A cysteine on a β-strand, with a tyrosine two residues before it and a helix nearby, marks this site on an anti-sigma factor antagonist from Candidatus Paracaedibacteraceae. The binder is a nanobody, and both chains are numbered sequentially rather than by an antibody scheme. All structures and binding outcomes here come from prediction, not measurement.

Target, possibly one domain of the protein: MNYTCKTVGDAVIIDIKGRLTFADYSQFRELTELFTENKSRECQLNLNDLEFIDSAGLGMLLIARDKMRMQDGEVTLRGAHGQVKKMLDLGHFSSLFRVE

Starting nanobody: QVQLVESGGGLVQPGGSLRLSCAASGSSSRILVMGWYRQAPGKQRELVAHIAGTRLTGYADSVKGRFTISRDNAKNTVYLQMNSLKPEDTAVYYCNENVLDNSRGEAYGNEDADSWGQGTQVTVSS

Predicted starting complex, target first:
């Protein structure tokens, strides 16, 4: 997994690239610590360049959501397609996240 | 929308030290990724150090080991401690928003942040 991270207004904007699996846990945790340190109320995860996610990856997205909700914030998932969109749909992630 | 104000520059002898400050004003929003840049006369502006959050830091090779970037999130202030200064460090120093890109272990300018402050002059001369 690779990512870019920036601020736009009051939101943290993150582009995630490649694959999100258990092998990416430490990098994903580093990323979630960034936006909790920033105390932002909005995090947008752009999944346009994410090509693969497994059940461990879905679990990581849930951890990110839980961390944001602890600081009264939300996570928006944007631009999922292909296999990633199928996994999000199977997990009913639109009932758990704002999906765009 | 966010005003960034650089301070702490001055004239110093080779081998000396300075501490630069970058303060954000005019907004309650915190900037996640910050960078210190420098521009010598006739040269392109270059990134010398970046920080994401409070702990994720990176440096240009030319300053590694001599400069330390740090952040006080309570004050929304970013610092650059510059030690062992050399004449080639002479430049106007600026802070601005960055994008962190973990694929290169690098940061680069945030294209959405298109304004620069006045900067602070650092002159290293005997």
């Amino acid at each position: 997994m690779n990512y870019t991270c920036k601020t736009v207004g009051d939101a943290v904007i993150i582009d995630i690239k490649g694959r999100l699996t258990f092998a990416d846990y430490s990098q994903f945790r580093e990323l979630t610590e960034l936006f909790t340190e920033n105390k932002s109320r909005e995090c947008q995860l752009n999944l346009n360049d994410l090509e693969f996610i497994d059940s461990a990856g879905l679990g990581m997205l849930l951890i990110a959501r839980d961390k944001m909700r602890m600081q009264d914030g939300e996570v928006t998932l944007r631009g999922a397609h292909g296999q990633v969109k199928k996994m999000l749909d199977l997990g009913h992630f639109s009932s758990l996240f704002r999906v765009e | 929308q966010v005003q960034l104000v650089e301070s702490g520059g001055g004239l110093v002898q080779p081998g000396g030290s300075l501490r630069l400050s970058c303060a954000a004003s005019g907004s309650s929003s915190r900037i996640l990724v910050m960078g210190w840049y420098r521009q010598a006369p006739g040269k392109q502006r270059e990134l010398v150090a970046h920080i994401a959050g409070t702990r994720l830091t990176g440096y240009a090779d030319s300053v590694k080991g001599r400069f330390t970037i740090s952040r006080d999130n309570a004050k929304n202030t970013v610092y650059l401690q510059m030690n062992s200064l050399k004449p080639e460090d002479t430049a106007v120093y600026y802070c601005n928003e960055n994008v962190l890109d973990n694929s290169r272990g690098e940061a680069y300018g945030n294209e959405d942040a298109d304004s620069w402050g006045q900067g602070t002059q650092v002159t290293v001369s005997s």

At the outset, the binder's CDR3 pairs backbone to backbone with the target strand at Tyr3 and Cys5. Its CDR1 places Leu32 between that strand and the helix, and its CDR2 lies against target Glu30, Leu34 and Glu37. Each variant is built on and compared with the working design, the best one so far.

## Variant 1: positions 30, 54 and 104

With asparagine in place of both Arg30 (CDR1) and Thr54 (CDR2), and threonine in place of Arg104 (CDR3), predicted binding is enhanced. Arg30 holds a positive charge near target Lys39, whereas neutral Asn30 packs and hydrogen bonds with target Asn38. Asn54 keeps the backbone hydrogen bond to target Glu37 and adds packing, while position 104 makes no lasting contact either way. Relief of repulsion may help, though no replacement can be credited alone. All three enter the working design.

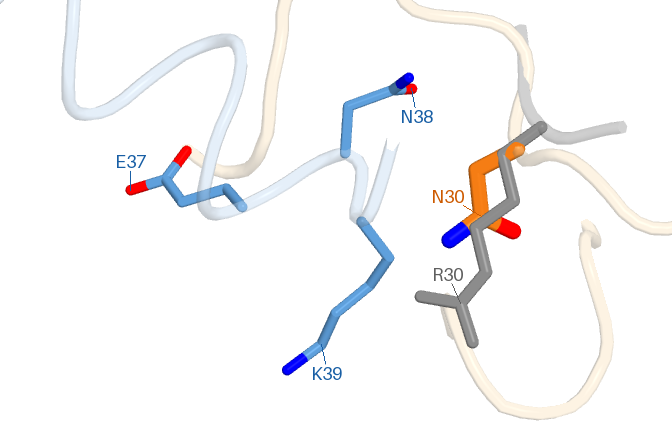
Asparagine in place of Arg30 near target Glu37, Asn38 and Lys39, with the old side chain gray, the new one orange and target residues blue. Dashes in these pictures mark polar contacts in a single prediction; the text counts only contacts that most of the models share.

## Variant 2: positions 100 and 110

For glutamine in place of Leu100 and aspartate in place of Asn110, both in CDR3, the computed verdict is strongly detrimental. Leu100 pairs with and packs against target Cys5, and Asn110 hydrogen bonds to the backbone of target Thr7. The variant yields no reliable bound structure, so harm from the added polarity or charge is only a guess. Neither replacement is kept.

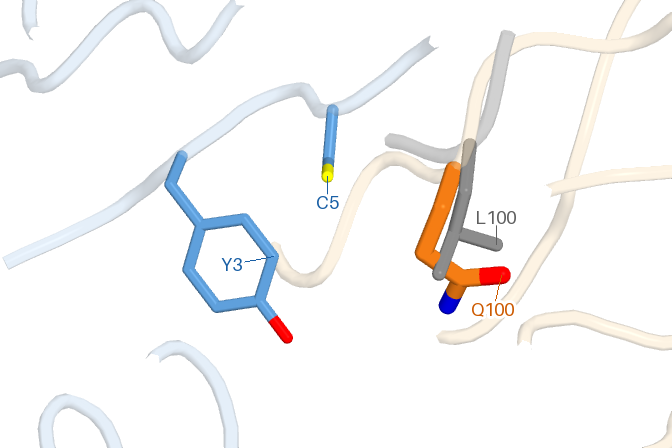
Glutamine in place of Leu100, with target Tyr3 and Cys5.

## Variant 3: positions 27 and 99

The expected effect on affinity of asparagine in place of Ser27 (CDR1) and isoleucine in place of Val99 (CDR3) is detrimental. Ser27 hydrogen bonds to target Asp10, which Asn27 only grazes. Ile99 rests on target Lys6 as valine does, so its extra carbon finds no new partner. The lost hydrogen bond may contribute, as may the loss of packing between binder Asp112 and target Val8. The working design stands.

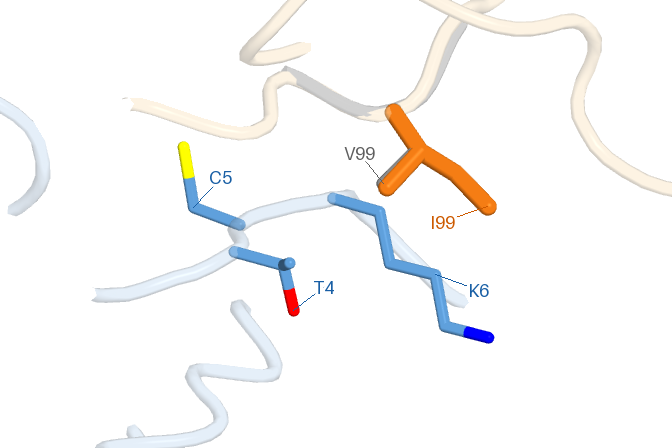
Isoleucine in place of Val99, with target Thr4, Cys5 and Lys6.

## Variant 4: position 98

With aspartate in place of Asn98 in CDR3, modelled binding is reduced. Both residues merely brush target Cys5 and Lys6. Elsewhere, binder Val33 leaves target Cys5, and binder Asp112 loses its salt bridge with target Lys6 and its packing on Val8. The new charge may unsettle the loop, harming the interface indirectly. Asn98 stays.

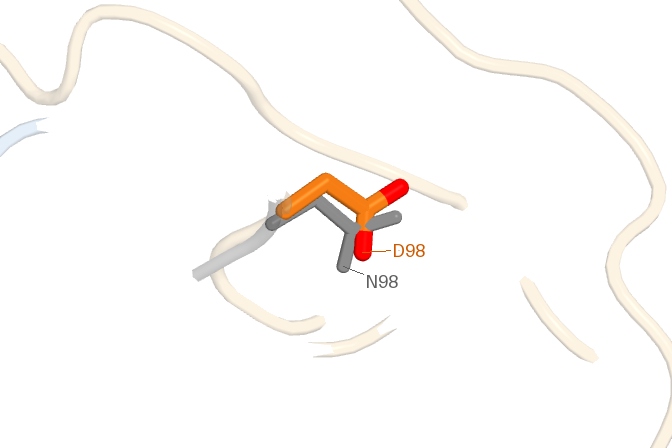
Aspartate in place of Asn98, with no target residue near enough to be drawn.

## Variant 5: positions 31, 32 and 100

Methionine in place of Ile31 and lysine in place of Leu32, both in CDR1, with isoleucine in place of Leu100, are predicted to be strongly detrimental. Ile31 is peripheral and Leu100 sits on target Cys5, while Leu32 packs among target Cys5, Lys6, Val12, Leu34 and Asn38. Burying a charge in that largely nonpolar pocket would be costly, but no dependable complex emerges to test the idea. All three are dropped.

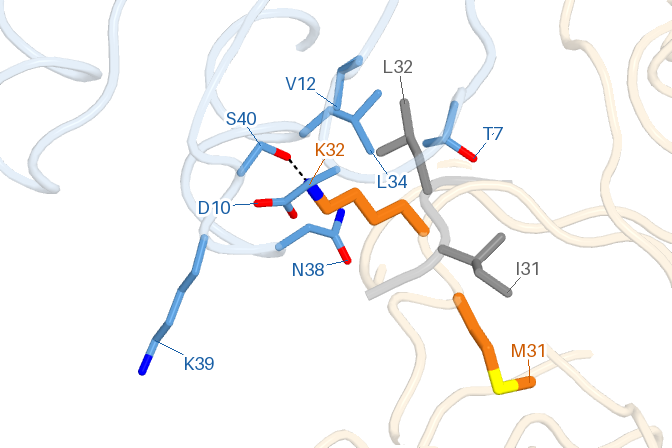
Lysine in place of Leu32 and methionine in place of Ile31, near target Thr7, Val12, Leu34 and Asn38.

## Variant 6: position 32

For asparagine in place of Leu32 alone, the computed effect on affinity is detrimental. Asn32 keeps the backbone hydrogen bond to target Thr7 and the contact with Val12, and it hydrogen bonds to the backbone of target Leu34. However, it no longer packs against target Cys5, Lys6, Leu34 or Asn38. An added hydrogen bond apparently cannot repay the loss of nonpolar packing here, and leucine remains.

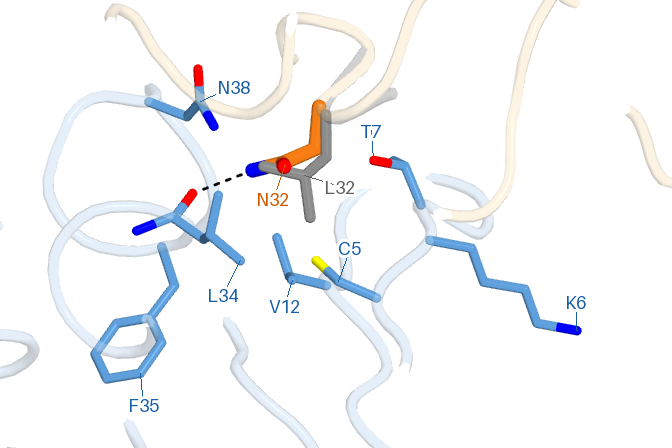
Asparagine in place of Leu32, among target Cys5, Thr7, Val12, Leu34 and Asn38.

## Variant 7: position 100

With tyrosine in place of Leu100, predicted binding is greatly enhanced. Tyr100 preserves the backbone pairing and packing with target Cys5 and also reaches target Tyr3. The broad ring probably covers strand surface that leucine leaves open, outweighing the lost contact between binder Asp112 and target Val8. The gain belongs to this single replacement, which joins the working design.

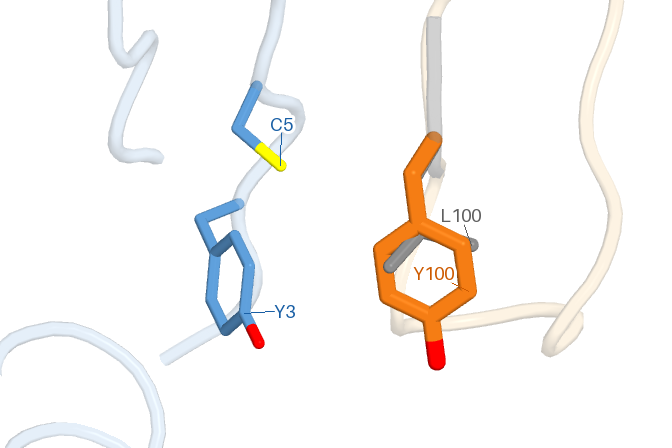
Tyrosine in place of Leu100, with target Tyr3 and Cys5.

## Variant 8: positions 30, 55 and 102

For isoleucine in place of Asn30, phenylalanine in place of Arg55 (CDR2) and tyrosine in place of Asn102 (CDR3), the modelled verdict is strongly detrimental. Ile30 still engages target Asn38, but Phe55 cannot form arginine's salt bridge with target Glu37. Tyr102 keeps the strand pairing and reaches target Gln27, yet gives up asparagine's additional hydrogen bond to the target Tyr3 backbone and its packing on Asn2. Binder Tyr100 also leaves target Tyr3, and binder Leu56 leaves target Glu30. These losses plausibly add up, and nothing is retained.

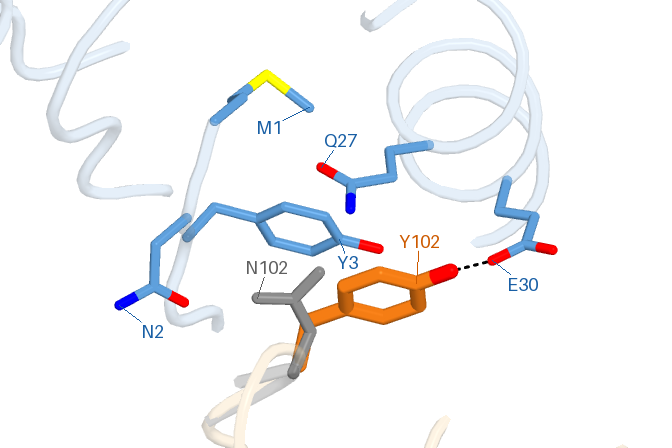
Tyrosine in place of Asn102, near target Asn2, Tyr3, Gln27 and Glu30.

## Variant 9: positions 33, 55 and 101

The expected effect of threonine in place of Val33 (CDR1), glutamate in place of Arg55 and arginine in place of Asp101 (CDR3) is a large loss of affinity. In the working design, these residues meet target Cys5, Glu37 and Thr4, respectively. Glu55 would face a like charge where arginine forms a salt bridge, but without a credible bound structure the cause stays uncertain. The variant is set aside.

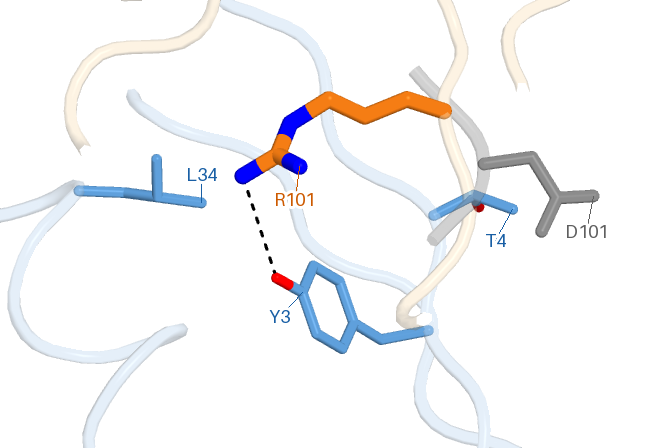
Arginine in place of Asp101, with target Tyr3, Thr4 and Leu34.

## Variant 10: positions 101 and 110

With asparagine in place of Asp101 and isoleucine in place of Asn110, computed binding is greatly reduced. Asn101 packs on target Thr4 as aspartate does. Ile110 has no side-chain amide to hydrogen bond with the target Thr7 backbone, and binder Asp112 loses its salt bridge to target Lys6. This suggests that the later part of CDR3 needs its polar anchors, although position 101 may share responsibility. Both original residues stay.

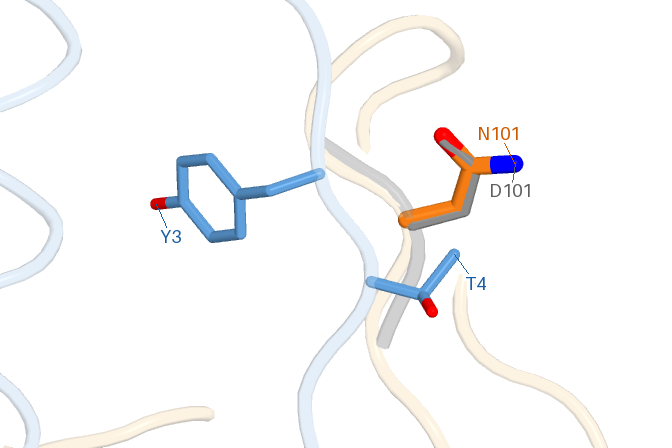
Asparagine in place of Asp101, with target Tyr3 and Thr4.

## Variant 11: positions 109 and 113

For proline in place of Gly109 and valine in place of Ala113, both in CDR3, the predicted verdict is beneficial. Position 109 has no persistent target contact before or after, and Val113 adds only a glancing one with target Thr7. Binder Ser29 regains a hydrogen bond to target Asp10. The contacts explain little, though proline might stiffen the loop in a useful shape. Both replacements enter the working design.

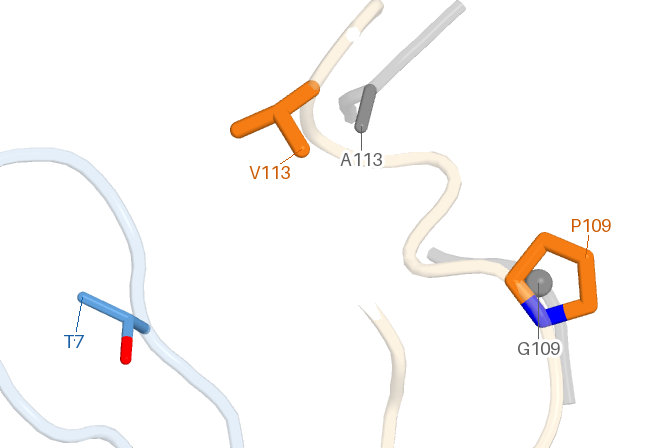
Valine in place of Ala113 and proline in place of Gly109, with target Thr7.

## Variant 12: positions 32, 53 and 55

The modelled effect on affinity of tyrosine in place of Leu32, methionine in place of Gly53 (CDR2) and histidine in place of Arg55 is strongly detrimental. Despite its size, Tyr32 loses packing with target Lys6, Val12 and Asn38, suggesting a poor fit. Met53 presses on target Glu37, which glycine only skims, while the salt bridge from binder position 55 and the hydrogen bond from binder Asn54 to that glutamate disappear. None is carried forward.

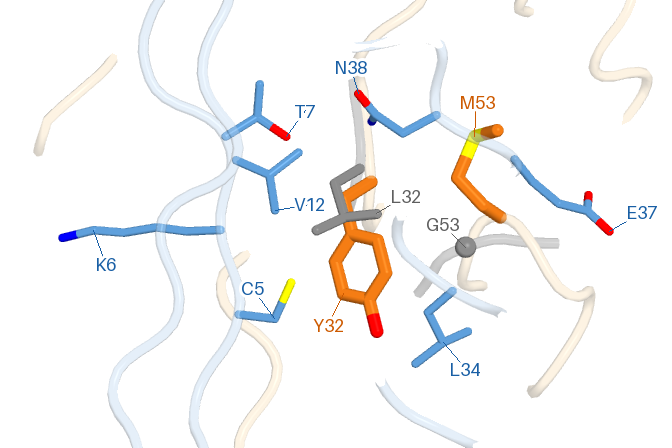
Tyrosine in place of Leu32 and methionine in place of Gly53, near target Cys5, Val12, Leu34 and Glu37.

## Variant 13: positions 32, 99 and 110

With alanine in place of both Leu32 and Val99, and glycine in place of Asn110, predicted binding is reduced. Ala32 keeps its backbone bond to target Thr7 but packs only on Val12. Ala99 hardly reaches target Lys6, Gly110 lets go of target Lys6 and Thr7, and the salt bridge from binder Asp112 goes too. The shortened side chains probably leave the interface underfilled, and the working design is unchanged.

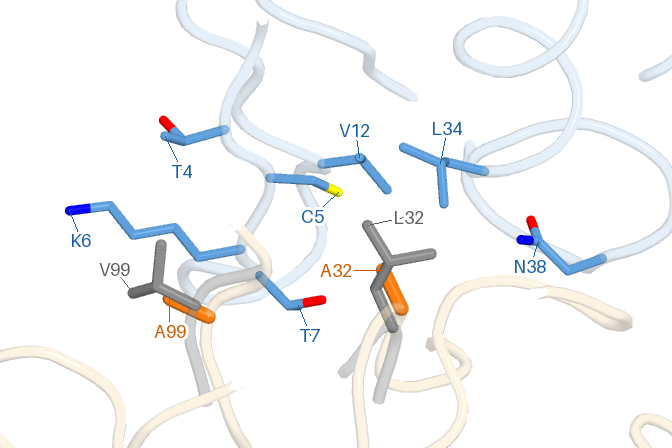
Alanine in place of Leu32 and Val99, with target Cys5, Lys6, Val12 and Leu34.

## Variant 14: positions 32, 53 and 97

For proline in place of Leu32, tyrosine in place of Gly53 and aspartate in place of Glu97 (CDR3), the computed verdict is strongly detrimental. Pro32, lacking a backbone NH, loses the hydrogen bond to target Thr7 and packs only on Cys5 and Val12. Tyr53 gains contacts with target Glu37 and Asn38, while position 97 stays marginal. Binder Ser29, Asn30 and Val33 all lose contacts, suggesting that CDR1 is displaced. The replacements are discarded.

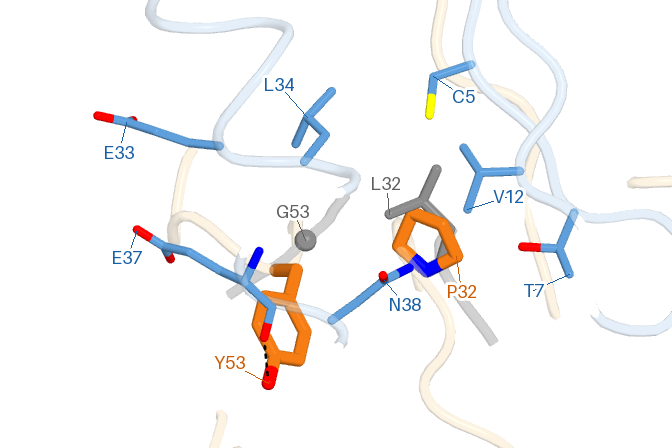
Proline in place of Leu32 and tyrosine in place of Gly53, near target Cys5, Thr7, Val12, Glu37 and Asn38.

## Variant 15: positions 30, 32 and 100

The expected effect of threonine in place of Asn30, aspartate in place of Leu32 and isoleucine in place of Tyr100 is a steep fall in affinity. Thr30 loses the hydrogen bond to target Asn38. Asp32 bonds to target Asn38 and Ser40 but abandons Cys5, Lys6, Thr7 and Leu34. Ile100 keeps the backbone pairing without packing on target Tyr3 or Cys5. Weakening both nonpolar anchors likely accounts for much of the decline, and the variant is not kept.

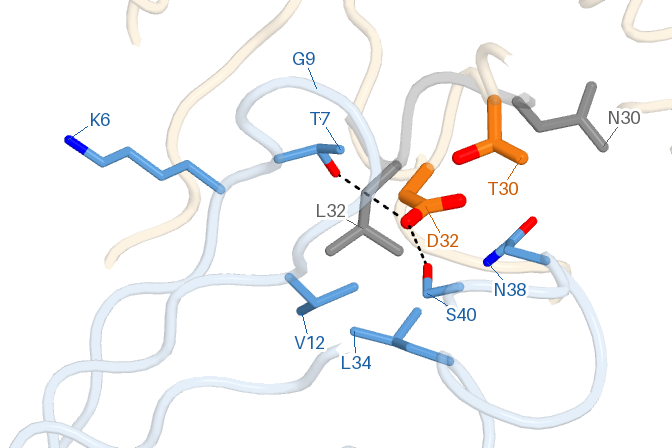
Aspartate in place of Leu32 and threonine in place of Asn30, near target Thr7, Val12, Asn38 and Ser40.

## Variant 16: position 53

With glutamine in place of Gly53 alone, modelled binding is greatly reduced. Gln53 packs on target Glu37 and Asn38 and hydrogen bonds to the Glu37 backbone. However, binder Asn54 loses its hold on that glutamate and shifts onto target Leu34, while binder Val33 leaves target Cys5. Glycine probably lets CDR2 sit close to the helix, a reading that also fits the methionine and tyrosine variants. Gly53 stays.

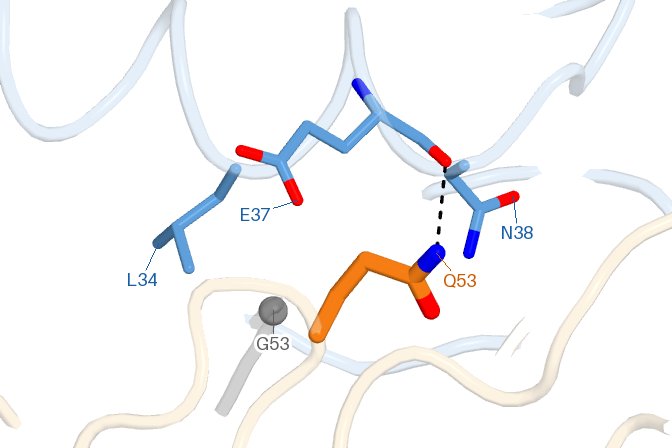
Glutamine in place of Gly53, with target Leu34, Glu37 and Asn38.

## The resulting design and the site

The best design overall is variant 11, which carries Asn30, Asn54, Tyr100, Thr104, Pro109 and Val113. It has a confidently modelled interface and is predicted to bind far better than the starting nanobody.

Final nanobody: QVQLVESGGGLVQPGGSLRLSCAASGSSSNILVMGWYRQAPGKQRELVAHIAGNRLTGYADSVKGRFTISRDNAKNTVYLQMNSLKPEDTAVYYCNENVYDNSTGEAYPNEDVDSWGQGTQVTVSS

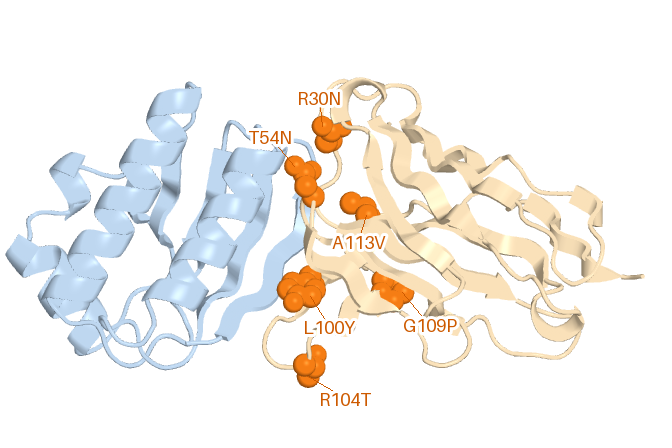
The whole final complex, with the target pale blue, the binder pale orange and side chains that differ from the start as orange spheres.

The predictions favor two anchors on the binder: leucine at 32, in the pocket lined by target Cys5, Val12 and Leu34, and tyrosine at 100, across target Tyr3 and Cys5. Around them, they favor keeping the strand pairing through Tyr100 and Asn102, with Gly53 leaving room beside the helix and Asn98 remaining neutral.

With less certainty, since the evidence comes from combined replacements or indirect losses, they favor binder Arg55 and Asp112 opposite target Glu37 and Lys6, and asparagines at 30, 54 and 110 meeting target Asn38, Glu37 and Thr7. Pro109 and Val113 are supported only as a pair.

The predictions argue against polar or charged residues at binder position 32, against bulk at 53, and probably against a positive charge near target Lys39. New contacts tend not to pay here when they displace established ones.